# Design review: a minibinder against bacterial peptide deformylase

Target, bacterial peptide deformylase: MQHPSDYEIRYYGHPDLRKKAKLVGKLTPEILEICEKMLEKMLSLSHCIGFAGPQLGVNLRIFVIREEKFLPDGGYYFAEPEVIINPVFSQPSQELETMTEGCMSLPGIHVEVTRPKSMQVCYLNLKGEAVEEKVEDFRARMFMHENDHLNGVLHIDRMDPKKRKEIEPLLREMKKRYNRPLV

Starting binder, 94 residues: STFAIFFAELLQAMADFDNSEDEDMDDEDREATLERIIEMAKSAIKLLDESDDADPDNFEEIMEFLKEQLEIYTEILEELRSNGSSSDDERERR

The two are predicted to dock like this:
Amino acid sequence: MQHPSDYEIRYYGHPDLRKKAKLVGKLTPEILEICEKMLEKMLSLSHCIGFAGPQLGVNLRIFVIREEKFLPDGGYYFAEPEVIINPVFSQPSQELETMTEGCMSLPGIHVEVTRPKSMQVCYLNLKGEAVEEKVEDFRARMFMHENDHLNGVLHIDRMDPKKRKEIEPLLREMKKRYNRPLV
Amino acid sequence: STFAIFFAELLQAMADFDNSEDEDMDDEDREATLERIIEMAKSAIKLLDESDDADPDNFEEIMEFLKEQLEIYTEILEELRSNGSSSDDERERR
């Protein structure tokens, strides 16, 4: 049985961000509506490229993405939005890449994260079709970032330990700011 | 070959069966499809348990899911074979 959500962003310090999300059993109309609401939330924010279920109070192994595509003139557009259900990853590349990552649940916190450059992923799409894909480069990075959320892992958990200690005061202030009780 | 591929195939087969409510499928085709799903679930459990090269981060969640799905589709198959309708109490075994 699925619990209703308000689809509001969970910010650092919220317990939902640390739960392991549950696999989706059946693609019911309720699950499809959840996916639609997650897509609506992502699309309502001008530079958001992805949300995992836990970030929106959905304790299911679902994430939504839209990849930025850059044009030669310096402009960009978004690829068609995608829904990724029950992703399973395998065969990470030996080759690694370090990139700066941001997260909607930790505004203003940008960290360098080292991840495999590619890996194999299998998932169910919104039409109920199984997809097998080798993801590479930025697409792989997006997939791994969102998948971490499904496992209760944040991008700050993957940063250099010394730098992690340096931002602890910022994280404490963020937790106080965004998790105050409503009056 | 790998668990991830087999898991994706299982998810597809389950989704196809669940969505067949919009298609006429005779009992013989339904039974064969259920038997295939059940065998795939058993194989996925075995493959996951024996995997050496890429244990998924959510092993316990995937294993729990597989065992639950195996149980669900087995009960559906048993119901189909019994031609049970309104009085099938065995689906709620204790």
């Amino acid at each position: 049985m699925q619990h209703p959500s308000d689809y509001e962003i969970r910010y650092y310090g919220h317990p939902d961000l640390r739960k392991k999300a549950k696999l989706v059993g059946k693609l019911t109309p309720e699950i499809l509506e959840i996916c639609e609401k997650m897509l609506e939330k992502m699309l309502s924010l001008s530079h958001c490229i992805g949300f995992a279920g836990p970030q929106l109070g959905v304790n299911l192994r679902i994430f939504v993405i839209r990849e930025e595509k850059f044009l030669p003139d310096g402009g960009y557009y978004f690829a068609e939005p995608e829904v990724i259900i029950n992703p399973v990853f395998s065969q990470p590349s030996q080759e690694l890449e370090t990139m700066t990552e941001g997260c909607m649940s930790l505004p203003g916190i940008h960290v360098e994260v080292t991840r495999p450059k590619s890996m194999q992923v299998c998932y169910l799409n919104l039409k109920g079709e199984a997809v097998e894909e080798k993801v590479e480069d930025f697409r792989a990075r997006m997939f791994m970032h969102e998948n971490d959320h499904l496992n209760g892992v944040l991008h700050i958990d993957r940063m250099d330990p010394k730098k992690r200690k340096e931002i602890e005061p910022l994280l404490r202030e963020m937790k106080k700011r965004y998790n105050r009780p409503l009056v | 070959s790998t668990f991830a591929i087999f898991f994706a195939e299982l998810l597809q087969a389950m989704a196809d069966f669940d969505n067949s409510e919009d298609e006429d499928m005779d009992d013989e085709d339904r039974e064969a499809t259920l038997e295939r799903i059940i065998e795939m679930a058993k194989s996925a459990i075995k493959l996951l348990d024996e995997s050496d090269d890429a244990d998924p981060d959510n092993f316990e969640e995937i294993m729990e899911f597989l065992k639950e799905q195996l149980e669900i589709y087995t009960e559906i198959l048993e119901e189909l074979r019994s031609n049970g309708s309104s009085s099938d109490d065995e689906r709620e075994r204790r």

The starting design met the target with two helices. Helix 1 lay against target strand residues Val88, Cys122, Leu124 and Glu132, reaching the backbone at Gly128 and Ala130. Helix 3 faced the target's loop residues Lys20, Leu23, Gly25 and Arg61.

All structures and binding outcomes here were computed, and none was measured. Each variant was compared with the parent sequence, meaning the best design up to that point.

## Threonine in place of Asp53

Asp53, in a binder loop, had no steady contact with the target. Once threonine was introduced, the predicted interaction weakened, and the edit was dropped. The variant could not be placed reliably on the target, a result the contacts did not explain.

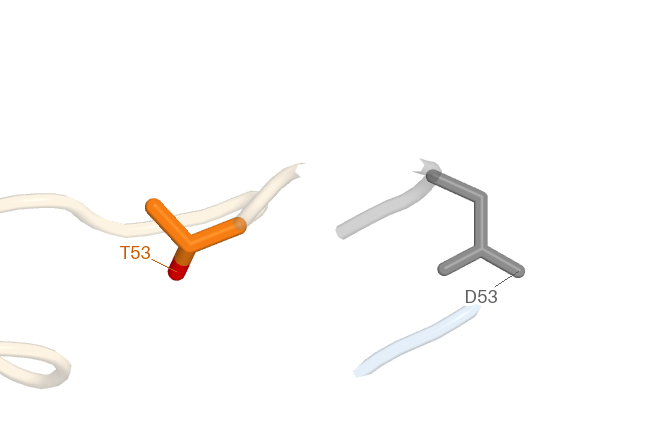
Threonine in place of Asp53, with no target residue near enough to draw; close-ups show old side chains in gray, new ones in orange and target residues in blue. Each close-up shows one of several predicted models, with close polar atoms joined by dashes; only those that persist from model to model count as bonds in the text.

## Serine in place of Thr2, asparagine in place of Asp18, aspartate in place of Glu61

Binder Thr2 made no lasting contact, while Asp18 rested against target Lys26 and Glu61 against target Lys20. With these edits, the binder was predicted to bind less readily, and the parent stayed. No dependable pose emerged. Removing one negative charge and pulling back another, both beside lysines, may have mattered, but the effects could not be separated.

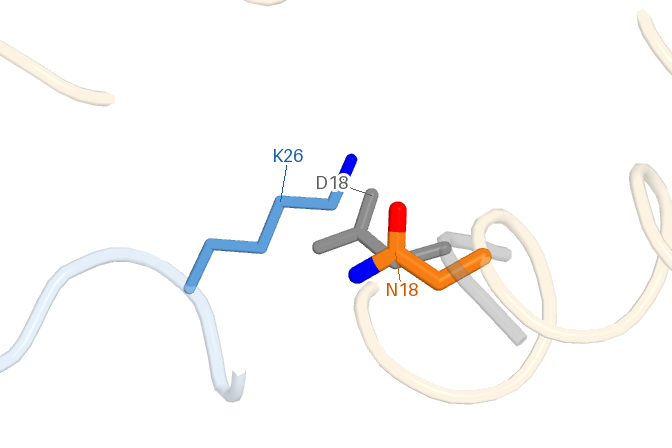
Asparagine in place of Asp18, with target Lys26.

## Asparagine in place of Arg94

Arg94, the binder's last residue, had no regular partner on the target. Given asparagine there, expected binding was essentially unaltered, and the parent was retained. The new residue also stayed off the interface, which probably explained the indifference.

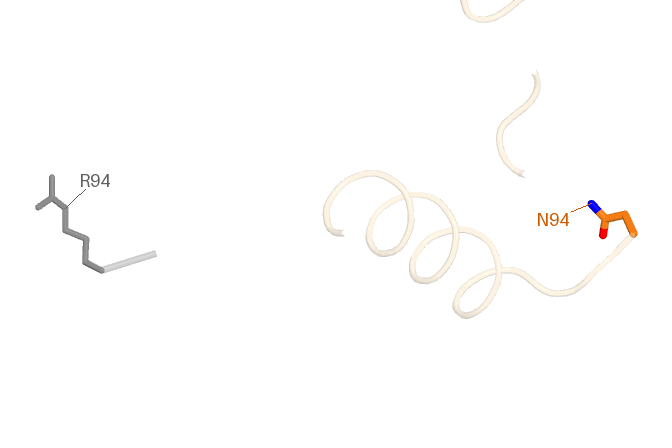
Asparagine in place of Arg94, with no target residue within drawing range.

## Aspartate in place of Glu61

Glu61, on binder helix 3, lay against target Lys20. Following this edit alone, the target was predicted to be bound worse than by the parent, which remained. The binder's placement became uncertain. Aspartate keeps the charge but is one methylene shorter, suggesting that this position needed reach.

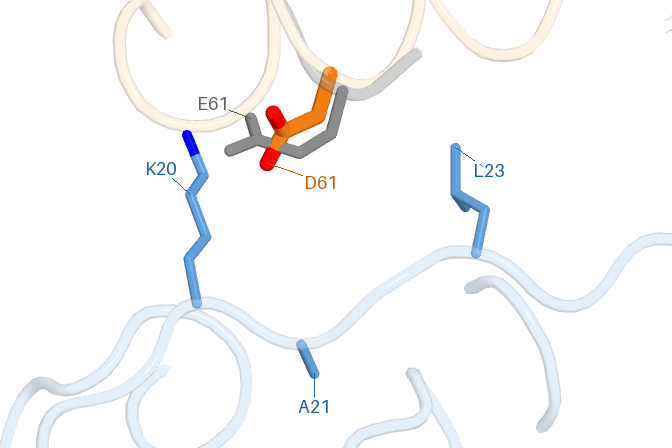
Aspartate in place of Glu61, with target Lys20, Ala21 and Leu23.

## Leucine in place of Gln12

Gln12, on binder helix 1, hydrogen-bonded to the backbone of target Gly128 and Ala130 and leaned on Glu129 and Ala130. Leucine probably impaired binding in the model and was discarded. It gave no trustworthy pose. A hydrocarbon side chain cannot replace an amide's hydrogen bonds, which likely helped locate the helix.

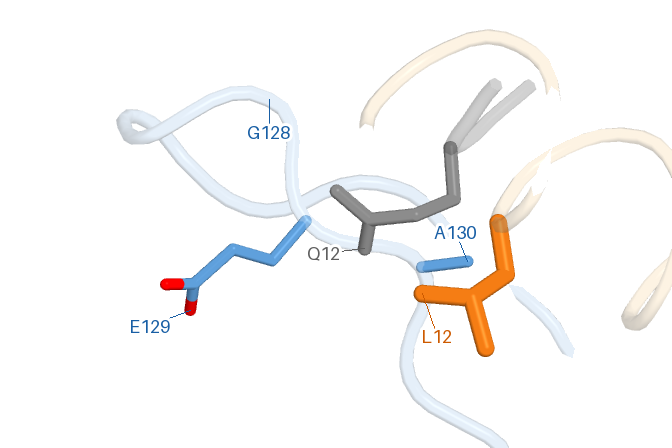
Leucine in place of Gln12, with target Gly128, Glu129 and Ala130.

## Tryptophan in place of Phe7, tyrosine in place of Asp18, glutamine in place of Glu61

Binder Phe7 touched target Val88, Asp18 touched Lys26, and Glu61 touched Lys20. Following these edits, the binder was predicted to bind more strongly, and the variant became the parent.

Trp7 covered target Leu23 as well as Val88 and hydrogen-bonded to the Asn86 backbone, something its indole NH allows and phenylalanine cannot do. Tyr18 lay along target Leu27, Thr28 and Pro29, and Gln61 bonded to the backbone of target Ala21. Elsewhere, binder Met14 met target Gly25 and the Asp57 backbone bonded to target Lys20, while binder Ala4, Ile5 and Ile62 lost contacts. Each edit found new partners, so none could take sole credit.

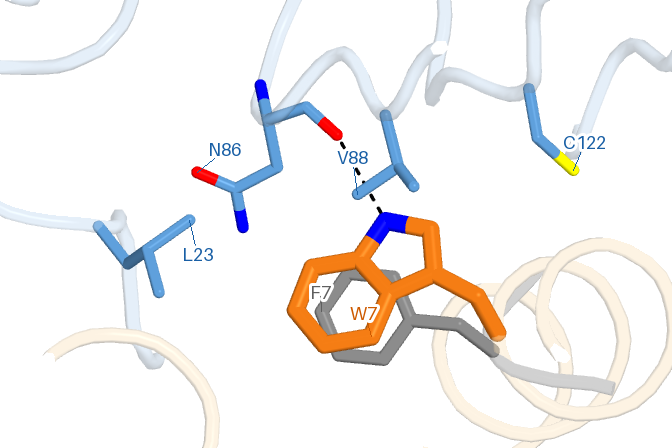
Tryptophan in place of Phe7, with target Leu23, Asn86, Val88 and Cys122.

## Leucine in place of Ala4

Ala4, near the start of binder helix 1, only grazed target Ser90, Cys122 and Glu132. Once leucine was introduced, the modelled interaction strengthened, and the edit was carried forward. Leu4 settled against target Val88, Ser90, Gln120, Val121 and Cys122, and binder Glu21 gained a salt bridge to target Lys26. The larger nonpolar side chain apparently filled space over the strands that alanine had left open.

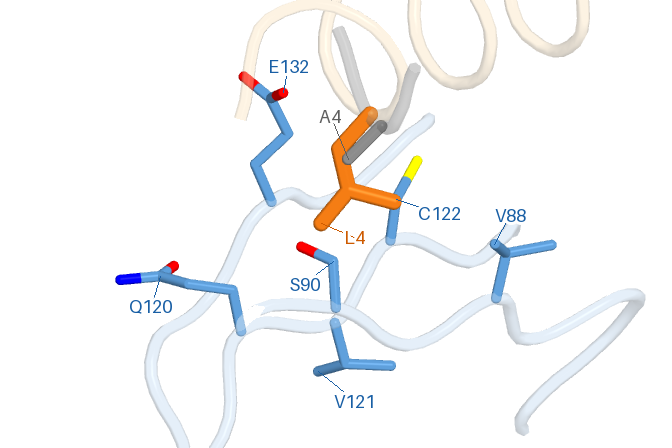
Leucine in place of Ala4, with target Val88, Ser90, Gln120, Val121, Cys122 and Glu132.

## Valine in place of Phe3, lysine in place of Ile5, arginine in place of Ala54

Binder Phe3 sat against target Val88, Ile5 brushed Glu132, and loop residue Ala54 had no steady partner. This variant was predicted to bind far less readily and was rejected.

Val3 no longer reached Val88, Lys5 only skimmed Glu132 despite its complementary charge, and Arg54 found no partner. Binder Gln61 gained a hydrogen bond to target Arg61, but the Glu21 salt bridge disappeared. Losing aromatic cover over Val88 was a plausible, though unisolated, cause.

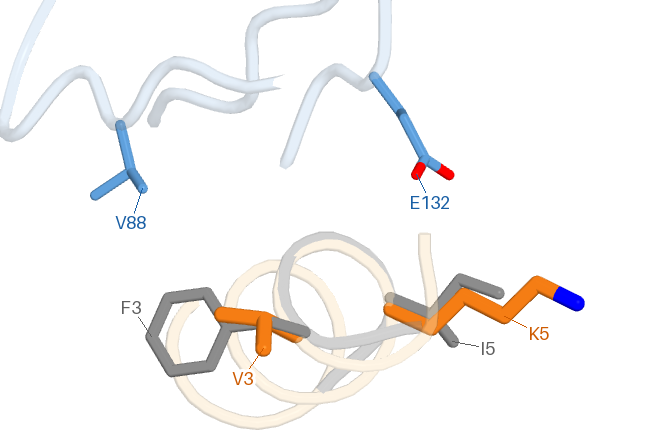
Lysine in place of Ile5 and valine in place of Phe3, with target Val88 and Glu132.

## Lysine in place of Leu11, phenylalanine in place of Ala15, tyrosine in place of Phe65

Binder Leu11 nestled against target Asn86, Tyr123 and Leu124, Ala15 against Gly128, and Phe65 along Leu23, Val24 and Gly25. Given these edits, expected binding was greatly diminished, so the parent stood. No credible pose was found. A charge in a nonpolar contact, a bulky ring against the target backbone or an added hydroxyl could each have interfered.

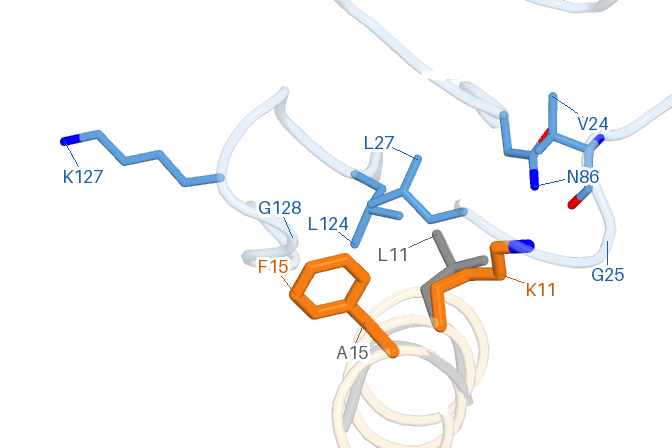
Lysine in place of Leu11 and phenylalanine in place of Ala15, with target residues including Gly25, Asn86, Leu124 and Gly128.

## Glycine in place of Ala8, threonine in place of Asp53, leucine in place of Arg93

Binder Ala8 touched target Glu132, whereas Asp53 and Arg93 made no sustained contact. Following these edits, the target was predicted to be bound better than by the parent, and all were carried forward.

Gly8 only brushed target Cys122 and Ala130, Thr53 and Leu93 stayed off the interface, and binder Gln61 gained a hydrogen bond to target Arg61. These contacts did little to explain the gain. Thr53 had fared worse alone in the starting design, so either its effect depended on context or the other edits outweighed it.

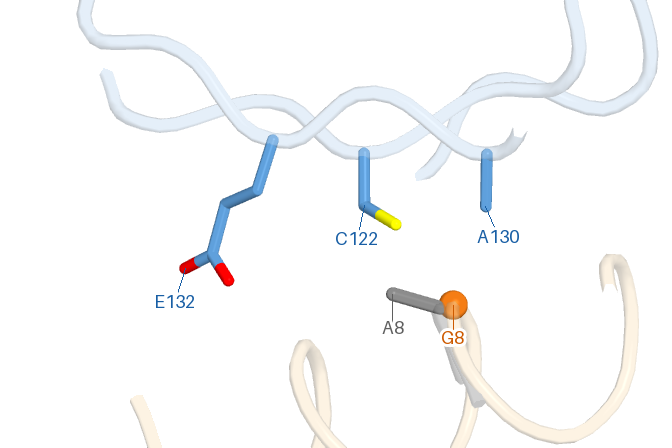
Glycine in place of Ala8, with target Cys122, Ala130 and Glu132.

## Methionine in place of Leu11, valine in place of Tyr18, aspartate in place of Glu90

Binder Leu11 contacted target Asn86, Tyr123 and Leu124, Tyr18 now rested on Lys26, and binder Glu90 was outside the interface. Together the edits probably impaired binding, according to the model, and were not kept.

Met11 retained leucine's partners and added Cys122, Val18 still touched Lys26, and Asp90 made no contact. Binder Gln61 lost its bond to target Arg61. Methionine's flexibility or valine's smaller surface and poorer helix preference may have offset the wider contact.

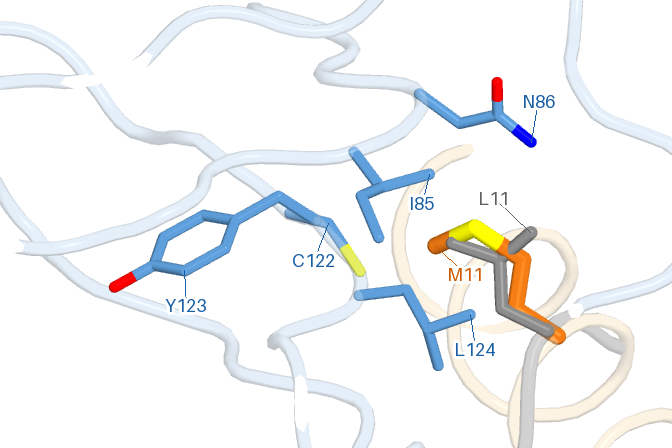
Methionine in place of Leu11, with target Ile85, Asn86, Cys122, Tyr123 and Leu124.

## Glycine in place of Leu11, alanine in place of Glu21, glutamate in place of Asp55

Binder Leu11 lay against target Asn86, Tyr123 and Leu124, while Glu21 only grazed Lys26 and Asp55 skimmed Asn147 and Asn151. Following these edits, the binder was predicted to bind far more weakly, leaving the parent in place. Its position on the target was unresolved. Glycine was the likeliest cause, since it removes a well-seated side chain and loosens a helix, but it was not tested alone.

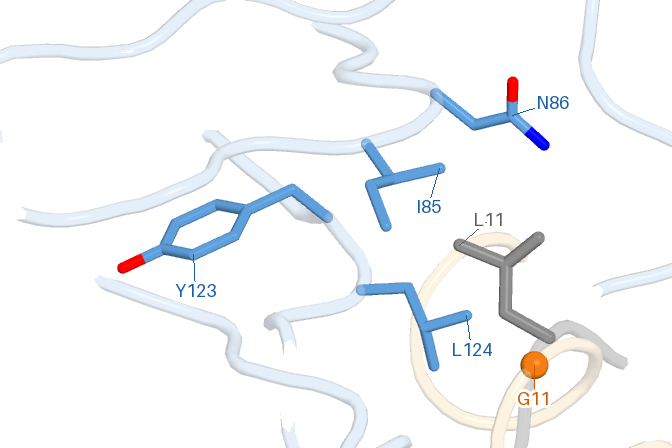
Glycine in place of Leu11, with target Ile85, Asn86, Tyr123 and Leu124.

## Valine in place of Tyr18, methionine in place of Asn58, isoleucine in place of Glu92

Binder Tyr18 leaned on target Lys26, Asn58 lightly touched Lys20, Arg61 and Asn151, and Glu92 had no stable contact. Once the edits were introduced, the predicted interaction weakened, and they were set aside.

Val18 kept Lys26, Met58 rested on target Arg61, and Ile92 stayed clear, while binder Gln61 lost its packing against target Lys20. Val18 had now appeared in two weaker variants, hinting that a broad ring suited the lysine's long side chain better.

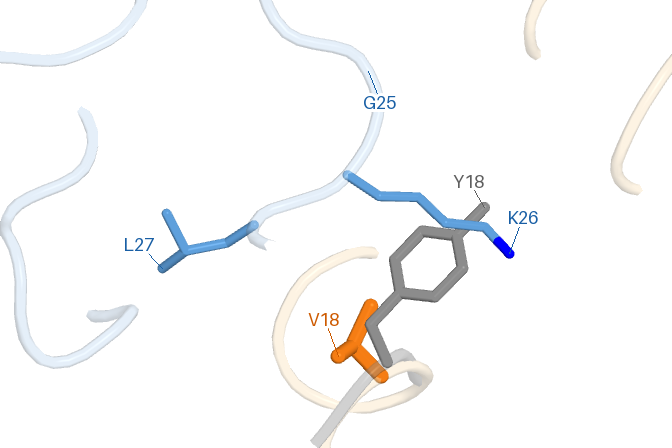
Valine in place of Tyr18, with target Gly25, Lys26 and Leu27.

## Valine in place of Gln12, glutamine in place of Tyr18, glutamate in place of Gln61

Binder Gln12 bonded to the backbone of target Gly128 and Ala130, and Tyr18 lay on Lys26. Gln61 touched target Lys20 and Arg61 and hydrogen-bonded to Arg61 and the Ala21 backbone. The edited binder was predicted to bind far less readily and was not adopted.

Val12 merely touched Ala130, and Glu61 kept only Lys20. Gln18 retained Lys26 and bonded to the backbone of target Gly25 and Leu27, and binder Asp55 bonded to target Asn147 and Asn151. Those gains apparently could not repay the bonds lost at positions 12 and 61. Unlike glutamine, glutamate cannot donate a hydrogen bond to a backbone carbonyl.

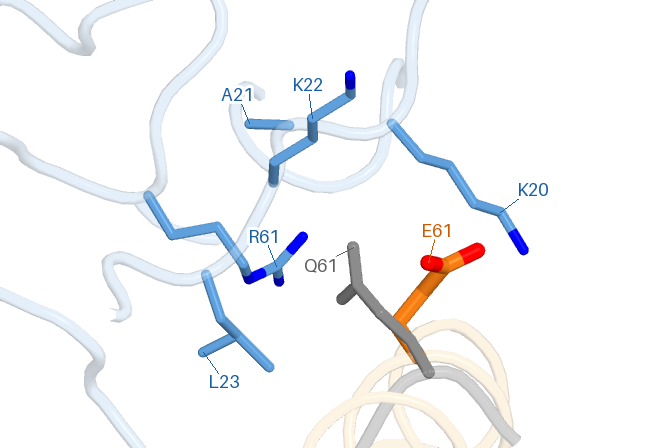
Glutamate in place of Gln61, with target Lys20, Ala21, Lys22, Leu23 and Arg61.

## Phenylalanine in place of Trp7, serine in place of Ala54, proline in place of Asp57

Binder Trp7 spanned target Leu23, Val88 and Cys122 and bonded to the Asn86 backbone. Ala54 now touched target Ser90, and the Asp57 backbone bonded to Lys20. Given these edits, expected binding was sharply diminished, and the parent was kept.

Phe7 reached only Val88 and Ser54 lost Ser90, although Pro57 preserved the backbone bond and binder Gln12 gained packing on target Ala130. The result supported a role for tryptophan's larger ring and NH without isolating it.

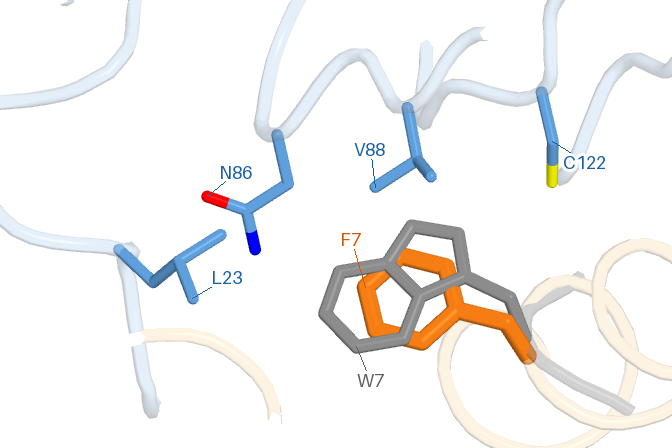
Phenylalanine in place of Trp7, with target Leu23, Asn86, Val88 and Cys122.

## Asparagine in place of Leu4, leucine in place of Gln12, glutamine in place of Asp57

Binder Leu4 lay across target Val88, Ser90 and Gln120 to Cys122. Gln12 bonded to the Gly128 and Ala130 backbone, and Asp57 to Lys20 through its own backbone. Following the edits, the target was predicted to be bound far worse than by the parent, which remained. No pose could be assigned with confidence. Leu12 had already been unfavorable alone, and a polar amide at the largely nonpolar contact of position 4 may have added to the damage.

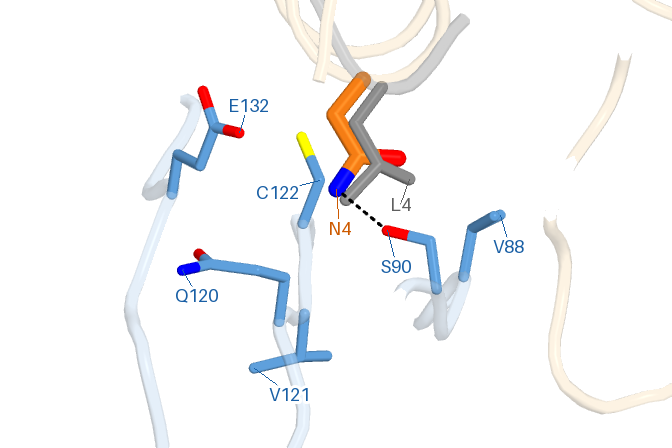
Asparagine in place of Leu4, with target Val88, Ser90, Gln120, Val121, Cys122 and Glu132.

## Phenylalanine in place of Leu4, glutamine in place of Ala54, leucine in place of Gln69

Binder Leu4 occupied the strand surface around target Val88 and Cys122, Ala54 touched Ser90, and Gln69 grazed Gly25. In the model, these edits probably impaired binding severely, and they were rejected.

Phe4 kept leucine's partners and added target Glu132, Gln54 lost Ser90, and Leu69 still only grazed Gly25. The pose shifted: binder Gln12 gained packing on target Ala130, but Phe3 left Val88, and the hydrogen bonds from Asp57 to target Lys20 and from Gln61 to target Arg61 broke. The ring may have been too bulky, though the loop edit could also have contributed.

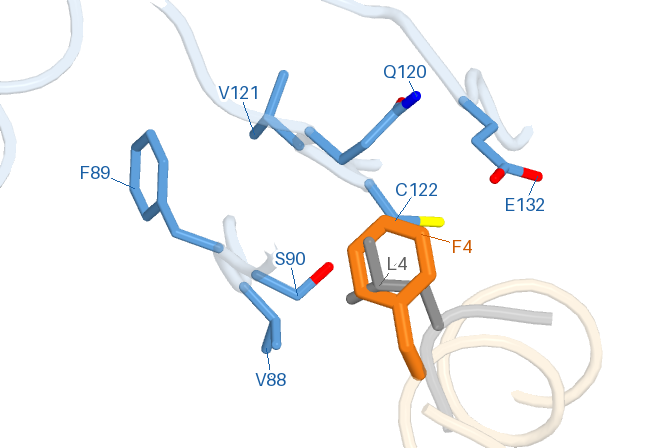
Phenylalanine in place of Leu4, with target residues including Val88, Ser90, Gln120, Cys122 and Glu132.

## The resulting design

The best design overall was the variant that introduced Gly8, Thr53 and Leu93, having inherited Leu4, Trp7, Tyr18 and Gln61. Its modelled interface was confident, and its predicted binding was far better than the starting design's.

Final binder: STFLIFWGELLQAMADFYNSEDEDMDDEDREATLERIIEMAKSAIKLLDESDTADPDNFEQIMEFLKEQLEIYTEILEELRSNGSSSDDERELR

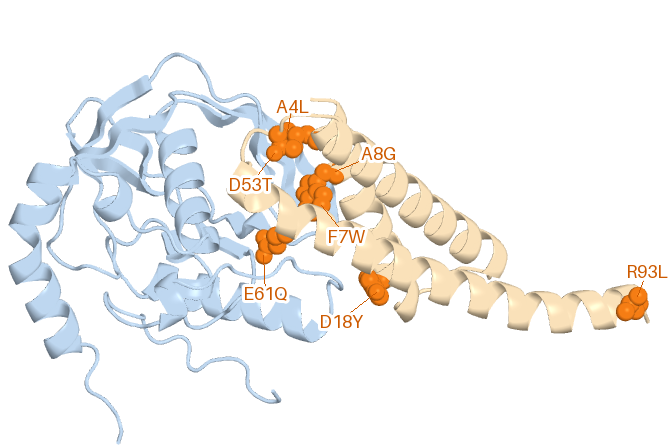
The whole final complex, with the target in pale blue, the binder in pale orange and side chains that differ from the start as orange spheres.

## What the predictions favored against this target

The predictions favored closely fitted nonpolar side chains on binder helix 1. Leucine at position 4, over target Val88 and Cys122, was the only gain traced to a single edit. Beside it, the preferred design had phenylalanine at 3 on Val88, tryptophan at 7 bridging Leu23 and Val88 while bonding to the Asn86 backbone, and leucine at 11 against Tyr123 and Leu124.

The favored polar anchors were glutamines: binder position 12 for the target backbone at Gly128 and Ala130, and position 61 for the Ala21 backbone and target Arg61. Around these, the best model placed binder Tyr18 on target Lys26, Phe65 along Leu23 to Gly25, and small alanines at 15 and 54 against Gly128 and Ser90.

The clearest things to avoid, each tested alone, were leucine at binder position 12 and aspartate at 61. Combined edits also argued, less directly, against smaller residues at 3, 7 and 18, asparagine or phenylalanine at 4, lysine or glycine at 11, and larger residues at 54. Added contacts did not reliably improve predicted binding, particularly when established hydrogen bonds were lost along the way.